User: The target is the E3 SUMO-protein ligase NSE2 from Acipenseroidei, possibly just one domain of it: MSGMVVSFSAVNSSLSSLKMCQTYISTGMEIVTNVALDLTETEGDLDDVNTLEQMMLEYAAIDREVNHFIQAVEQVTNQIRHEDPEKISELKALVQEKFTGLQNTAQDSDLRRNEKYIQFKENLQEARKQGGLQPPEGNEKENENEMDDDIAVTQSQRNTICPITQLEMVSPMKNKKCNHSYDEQAILGLIKSRHNQRKKARCPVVGCDNADIKQSDLVPDTTLKRVIEGRKKQGSSRLTM
The starting minibinder is: MSKEEIELKILKKLKELIEFLKEEYKEGLDKGDLSKILRKTIKEFKPIIRALMFIYFFGPDFDKDDDDFFD

Backbone model:
């Protein structure tokens, strides 16, 4: 044996680069989602939305391939480190064999479990519901829903109003744990203020049980942001001719 | 060109592609044109990412003593 030692730090650095590629994939999927939402709001061609859904699946397939490669590298390097350090000369072959095995077990249904794909489908469904193009949902509540028009309008305005500032949100953020939304600057300021006091930040919505909001729990509320932007576009379009 | 330099160029290219998409969406480009650009971008992502994986599979094993062997 030549005394060669594989530097696992170099392997880990290379894996970090692949994980960065996954953030680019994720951003691309977010842009596809935003375009699909734009088309849905303007009643664009449904064939275009279907094409964008296929693009989401293509991005998910690339992401899965990267995940399988990362997994193959991690499993093989862990095995070599703990069991068979003499097999380091076979690192490439073992990684390729493991990667090929992972790829061969892949099913198309796995792509539909991708988090960004699920968000895409959920955001589209929510946008169609909020856009007033909801299909009738059983008809037993039709008259009561129309008699509740003032309530529905008020609820829509309250859904866009930050519970912290009592103003319409500029950058709505949704808490994944309790599904309440807040303006980004307001909630980040609240969290920072409470943490400076060495206290937990409680959800500011009355009656919410979430007593510990973390910045990692917050994601952009794309559907609510688009509702807010849609109100601005309607006012602007009337004035701009 | 070293493995690290090739890796940095690959990452820079991917970043430039995604920043281009972000700017074109922000500019309000026609949604049909954006869809075509999105399709083109995914076509470029695939081979670029696979090239990055190839560097780890088929690139030189600079962590081995091959250079010492020639010394």
């Amino acid at each position: 044996m030549s005394g060669m030692v594989v530097s696992f730090s170099a392997v880990n650095s290379s894996l970090s680069s692949l994980k960065m590629c996954q953030t680019y994939i994720s951003t691309g999927m977010e842009i596809v989602t935003n375009v699909a939402l734009d088309l849905t709001e303007t009643e664009g061609d449904l064939d275009d939305v279907n094409t964008l859904e296929q693009m989401m699946l293509e991005y998910a397939a690339i992401d899965r391939e990267v995940n399988h490669f990362i997994q193959a590298v991690e499993q093989v390097t862990n095995q070599i480190r703990h069991e068979d350090p003499e097999k380091i000369s076979e690192l490439k072959a073992l990684v390729q064999e493991k990667f090929t095995g992972l790829q061969n077990t892949a099913q198309d249904s796995d792509l539909r479990r991708n988090e960004k794909y699920i968000q895409f489908k959920e955001n589209l469904q929510e946008a169609r519901k909020q856009g007033g193009l909801q299909p009738p949902e059983g008809n037993e509540k039709e008259n009561e829903n129309e008699m509740d028009d003032d309530i529905a309008v008020t609820q829509s305005q309250r859904n866009t109003i930050c519970p912290i500032t009592q103003l319409e949100m500029v950058s709505p953020m949704k808490n994944k744990k309790c599904n309440h939304s807040y303006d980004e600057q307001a909630i980040l300021g609240l969290i920072k203020s409470r943490h400076n006091q060495r206290k937990k930040a409680r959800c500011p919505v009355v009656g919410c049980d979430n007593a510990d909001i973390k910045q990692s729990d917050l994601v952009p509320d794309t559907t609510l942001k688009r509702v807010i932007e849609g109100r601005k576009k309607q006012g602007s379009s009337r004035l701009t001719m | 060109m070293s493995k690290e330099e090739i890796e940095l160029k690959i990452l820079k290219k991917l970043k430039e592609l995604i920043e281009f998409l972000k700017e074109e969406y922000k500019e309000g480009l026609d949604k049909g044109d954006l869809s075509k650009i999105l399709r083109k971008t995914i076509k470029e992502f695939k081979p670029i990412i696979r090239a990055l994986m190839f560097i780890y599979f088929f690139g030189p094993d600079f962590d081995k003593d091959d250079d010492d062997f020639f010394d």
Where do they meet?

Model: Two binder helices lie against a helical target surface, with nonpolar and aromatic residues such as Tyr24, Val35 and Phe69 alongside the acidic Asp38, Glu58 and Glu65. All structures and binding effects here are computed predictions, not laboratory measurements. Each step mutates the parent, the best binder so far.

User: What about Leu14→Trp, Thr41→Phe and Lys46→Met together?

Model: Leu14, in helix 1, touches target Cys21 and Tyr24. In helix 2, Thr41 grazes target Tyr59 and Lys46 meets Ile62. The trio is predicted to destabilize the complex greatly. No reliable binding arrangement emerges; the added rings may crowd the interface, but no single mutation can be blamed.

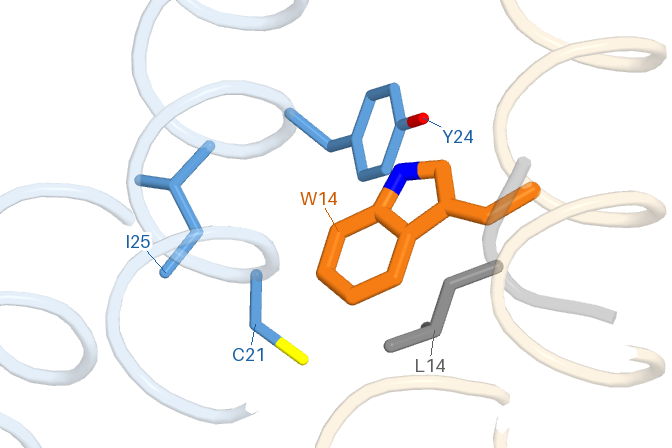
Leu14→Trp, old side chain gray and new orange, with target Cys21, Tyr24 and Ile25 in blue. These views use one predicted model apiece and draw its polar contacts as dashes; the text counts only contacts that most of the models share.

User: And Phe45→Val, in helix 2?

Model: Phe45 rests against target Tyr24, Ile25 and Tyr59. Predicted stability is essentially unchanged, so the parent stays. Valine only brushes target Tyr59 and Ile62, but new contacts elsewhere, including binder Leu21 against target Ile31, may compensate.

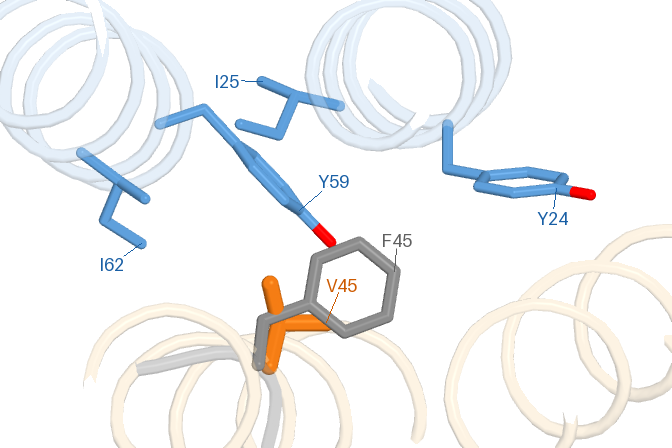
Phe45→Val with target Tyr24, Ile25, Tyr59 and Ile62.

User: What does Tyr56→Phe do?

Model: Tyr56, late in helix 2, contacts target Ser14 and Phe69. Removing its hydroxyl is predicted to stabilize the complex, making this the parent. The ring now also reaches target Val11 and Val73, nonpolar neighbours that probably suit phenylalanine better.

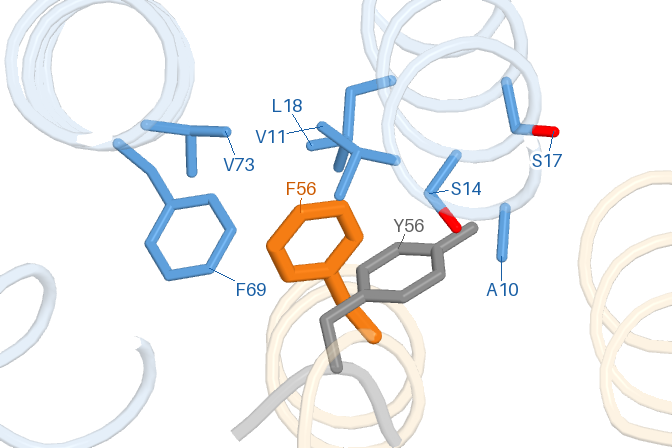
Tyr56→Phe with target Val11, Ser14, Phe69 and Val73.

User: How about Ile18→Lys?

Model: Ile18, in helix 1, lies on target Tyr24 and Thr27. Lysine is predicted to destabilize the complex severely. It keeps Thr27 but leaves Tyr24, and binder Glu7 and Leu11 lose contacts too. A charged side chain probably covers this aromatic patch poorly.

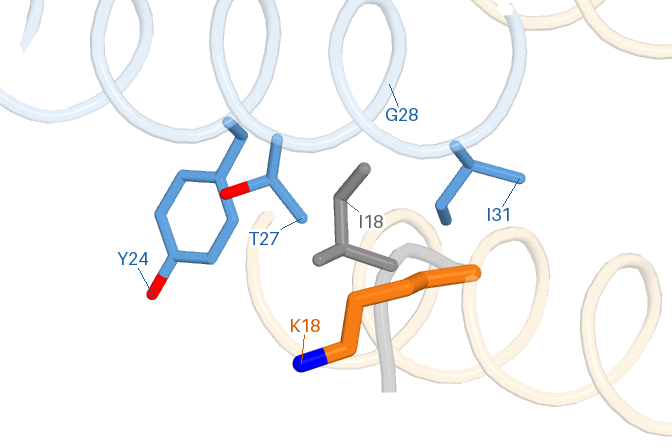
Ile18→Lys with target Tyr24 and Thr27.

User: Suppose a step combines Tyr25→Ile, Leu38→Asn and Arg50→Lys.

Model: Tyr25, in helix 1, contacts target Asn34 and Val35 and hydrogen-bonds to Asp38. In helix 2, Leu38 touches target Ile31, Val32 and Val35, while Arg50 pairs with target Glu65. Together the mutations are predicted to destabilize the complex. The binder shifts: Lys50 keeps the salt bridge, Ile25 meets target Val35 and Met55, and Asn38 has no lasting partner. Lost hydrogen bonding and nonpolar contact could both contribute.

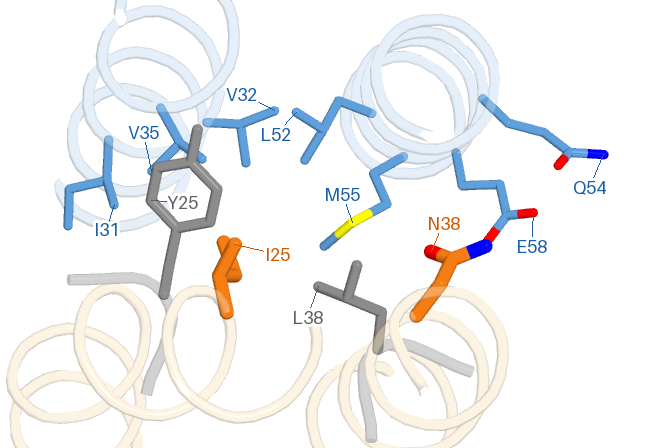
Tyr25→Ile and Leu38→Asn, the old binder overlaid on the new pose, with target Ile31, Val32, Val35 and Met55.

User: And Tyr25→Met alone?

Model: This replaces the same ring beside target Asn34, Val35 and Asp38, and is predicted to destabilize the complex sharply. Methionine touches target Ile31 and Val35, but Asp38 loses both the hydrogen bond and its salt bridge with binder Lys31. Tyrosine seems to hold this polar cluster together.

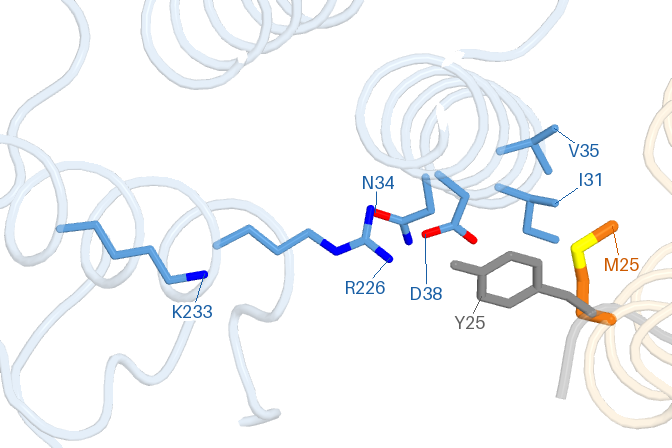
Tyr25→Met with target Ile31, Asn34, Val35 and Asp38.

User: What happens with Ile42→Val?

Model: Ile42, in helix 2, sits against target Met55, Glu58 and Tyr59. Trimming it is predicted to stabilize the complex, and Val42 is carried forward. Valine keeps Glu58 and Tyr59 but drops Met55. It may fit more comfortably, though the contacts alone don't explain the gain.

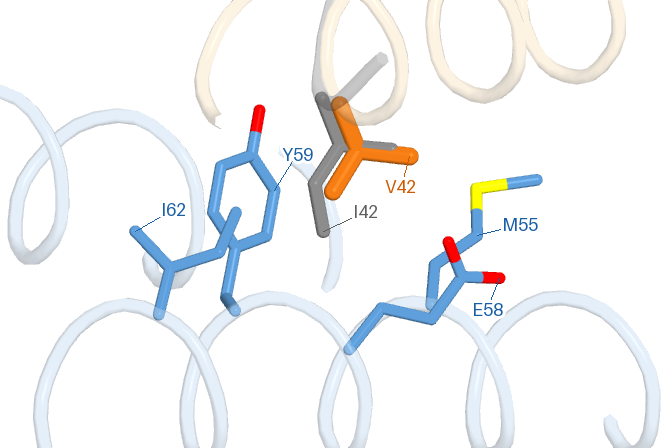
Ile42→Val with target Met55, Glu58 and Tyr59.

User: What about Ile18→His?

Model: Ile18 still contacts target Tyr24 and Thr27. Histidine is predicted to destabilize the complex. It keeps both neighbours and even hydrogen-bonds to the Tyr24 backbone. Taken with lysine, this suggests that nonpolar character matters more here than an extra hydrogen bond.

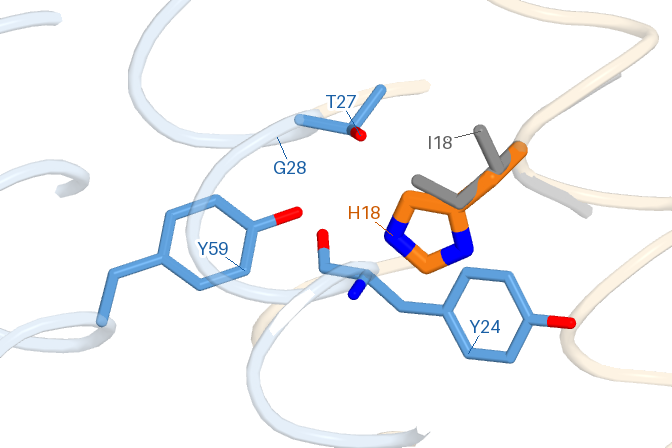
Ile18→His with target Tyr24 and Thr27.

User: And Val42→Ile, Phe45→Tyr and Asp61→Met?

Model: Val42 touches target Glu58 and Tyr59; Phe45 meets Tyr24, Ile25 and Tyr59; and Asp61, in the binder's loop, pairs with target Lys92. This step is predicted to destabilize the complex greatly. Ile42 regains target Met55, Tyr45 keeps the ring's neighbours, and Met61 trades the salt bridge for target Ala10. Restoring isoleucine, burying a hydroxyl or losing the charge pair might each cost something.

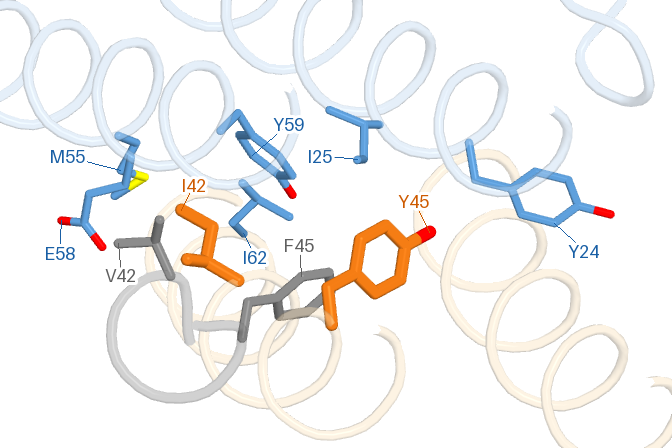
Phe45→Tyr and Val42→Ile with target Tyr24, Ile25, Met55 and Tyr59.

User: How do Lys15→Val, Phe45→Ile and Phe57→Trp fare?

Model: Lys15, in helix 1, touches target Tyr24, which Phe45 contacts along with Ile25 and Tyr59. Phe57, late in helix 2, lies among target Phe69, Lys92, Val95 and Gln96. The set is predicted to destabilize the complex. Val15 and Trp57 keep their partners, while Ile45 retains only Tyr59. Since valine is tolerated at 45, the cause is unclear.

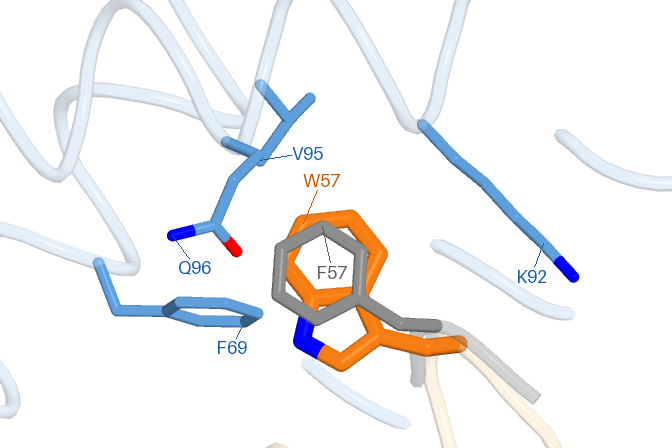
Phe57→Trp with target Phe69, Lys92, Val95 and Gln96.

User: What of Tyr25→Leu, Phe57→Asn and Phe70→Thr?

Model: Tyr25 bonds to target Asp38, Phe57 covers the target's Phe69 and Val95, and the binder's loop residue Phe70 has no consistent partner. The combination is predicted to destabilize the complex severely. The binder cannot be placed with confidence, plausibly because aromatic contacts disappear at both ends of the interface.

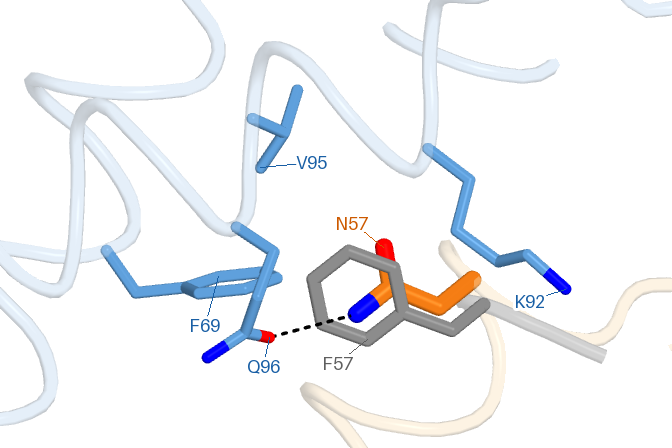
Phe57→Asn with target Phe69, Lys92, Val95 and Gln96.

User: And Phe45→Gly?

Model: Removing the ring that touches target Tyr24, Ile25 and Tyr59 is predicted to destabilize the complex greatly. Glycine makes no lasting contact. Unlike valine, it offers no nonpolar bulk, so it probably leaves a cavity and loosens the helix.

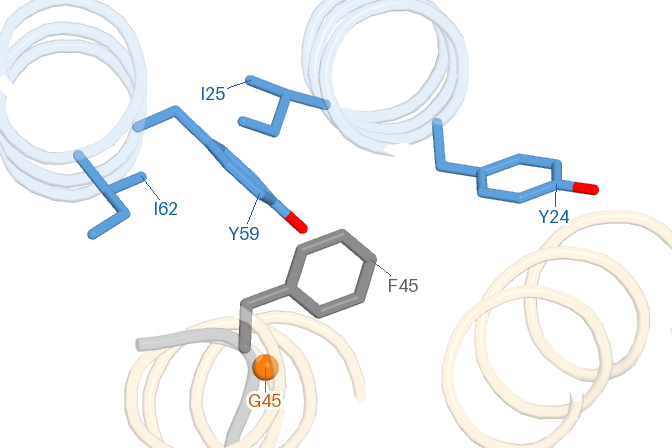
Phe45→Gly with target Tyr24, Ile25 and Tyr59.

User: Consider Leu11→Asn, Tyr25→Ser and Gly59→Glu.

Model: Leu11, in helix 1, contacts target Ser17 and Met20, Tyr25 reaches target Asp38, and the loop backbone at Gly59 bonds to target Lys92. These mutations are predicted to destabilize the complex heavily. Asn11 hydrogen-bonds to Ser17, Ser25 merely grazes target Ile31, and binder positions 57 and 59 lose their backbone bonds to Lys92. Losing tyrosine likely contributes, though this step doesn't isolate it.

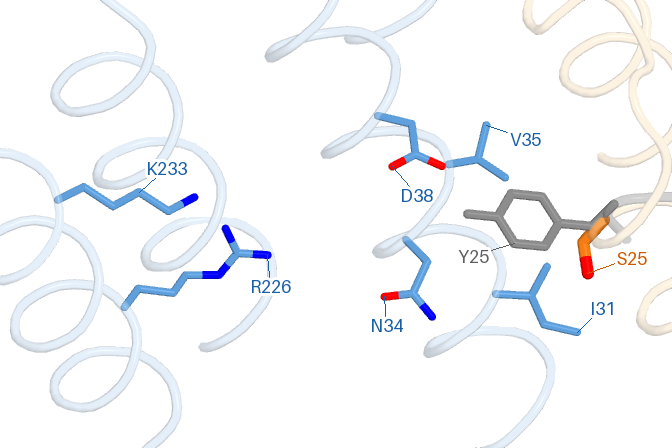
Tyr25→Ser with target Ile31, Asn34, Val35 and Asp38.

User: What does Phe57→Tyr do?

Model: Phe57 touches target Phe69, Lys92, Val95 and Gln96. The complex is predicted to be about as stable, and the parent stays. Tyrosine keeps those contacts and adds a hydrogen bond to Gln96, which may only repay the cost of taking its hydroxyl out of water.

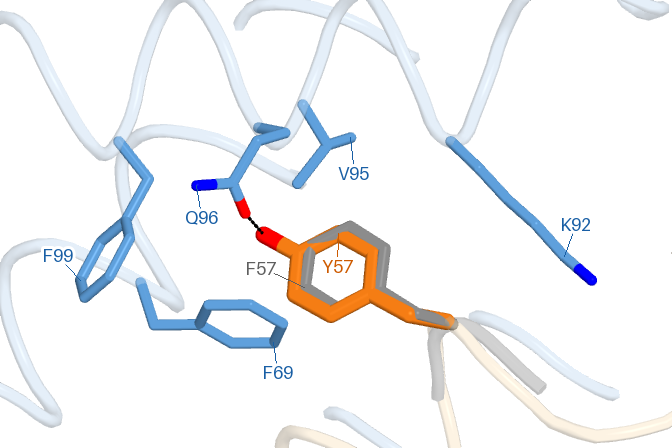
Phe57→Tyr with target Phe69, Lys92, Val95 and Gln96.

User: And Phe70→Met?

Model: Phe70 has no persistent target contact. Predicted stability holds level, so the mutation isn't kept. Methionine finds no partner either, which probably explains the indifference.

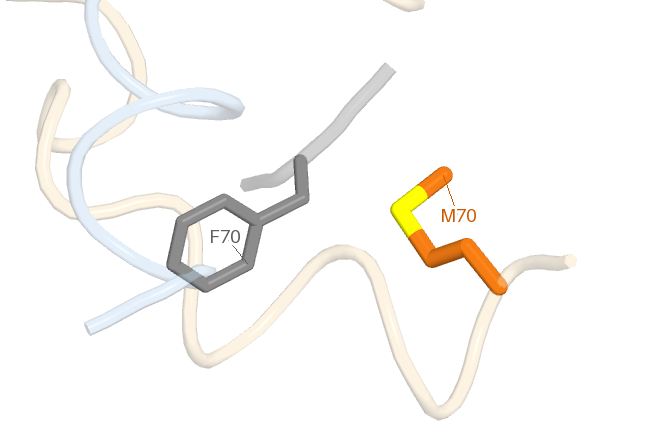
Phe70→Met, the old binder overlaid on the new pose, with no target residue close enough to draw.

User: What about Lys15→Glu, Met53→Phe and Phe70→Leu?

Model: Lys15 touches target Tyr24; Met53, in helix 2, meets target Glu65, Val66 and Phe69; and Phe70 is unengaged. The three are predicted to stabilize the complex, and all enter the parent. Glu15 keeps Tyr24, Leu70 stays free, and Phe53 adds target Leu18 and Phe99. Fuller packing by that ring is a plausible reason, but its share isn't isolated.

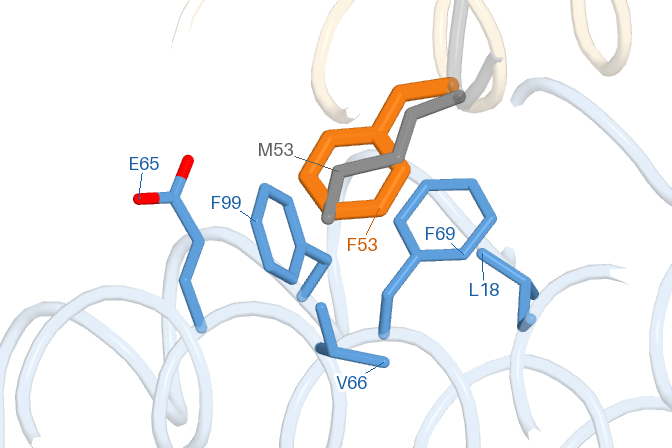
Met53→Phe with target Leu18, Glu65, Val66, Phe69 and Phe99.

User: And Glu19→Asp?

Model: Glu19, in helix 1, makes no regular target contact. The swap is predicted to be neutral, leaving the parent in place. Aspartate doesn't engage the target either, so keeping the charge on a shorter chain probably matters little.

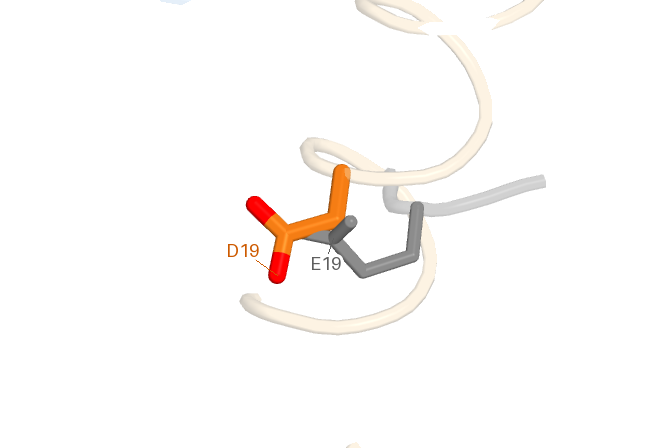
Glu19→Asp, with no target residue near enough to show.

User: Which design is best overall?

Model: The one carrying Lys15→Glu, Ile42→Val, Met53→Phe, Tyr56→Phe and Phe70→Leu. Its interface is confidently modelled, and its complex is predicted to be far more stable than the starting one.
Its sequence is: MSKEEIELKILKKLEELIEFLKEEYKEGLDKGDLSKILRKTVKEFKPIIRALFFIFFFGPDFDKDDDDFLD

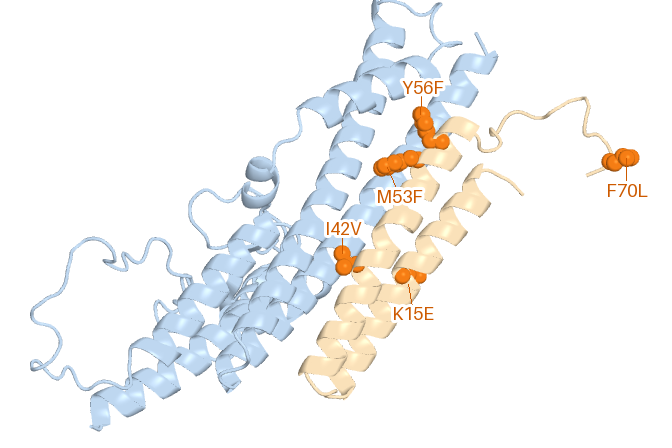
The whole final complex, target pale blue and binder pale orange, with side chains that differ from the start as orange spheres.

User: So what does this target want from a binder?

Model: The predictions favor a nonpolar helical face with specific polar partners. In helix 1, they favor tyrosine at 25, hydrogen-bonding to target Asp38 and Arg226, and isoleucine at 18 against target Tyr24. In helix 2, they prefer valine to isoleucine at 42, some nonpolar bulk at 45, and phenylalanine to tyrosine at 56. Binder Phe53 and either phenylalanine or tyrosine at 57 complete the cluster around target Phe69, though Phe53 is supported only in combination.

Binder Lys31, Arg39, Arg50 and Asp61 form salt bridges with target Asp38, Glu58, Glu65 and Lys92 respectively, but none is tested alone. Binder positions 19 and 70 tolerate the conservative swaps tried. The predictions argue against replacing Tyr25, putting charged or polar residues at 18, using glycine at 45, or assuming that an added hydrogen bond must help.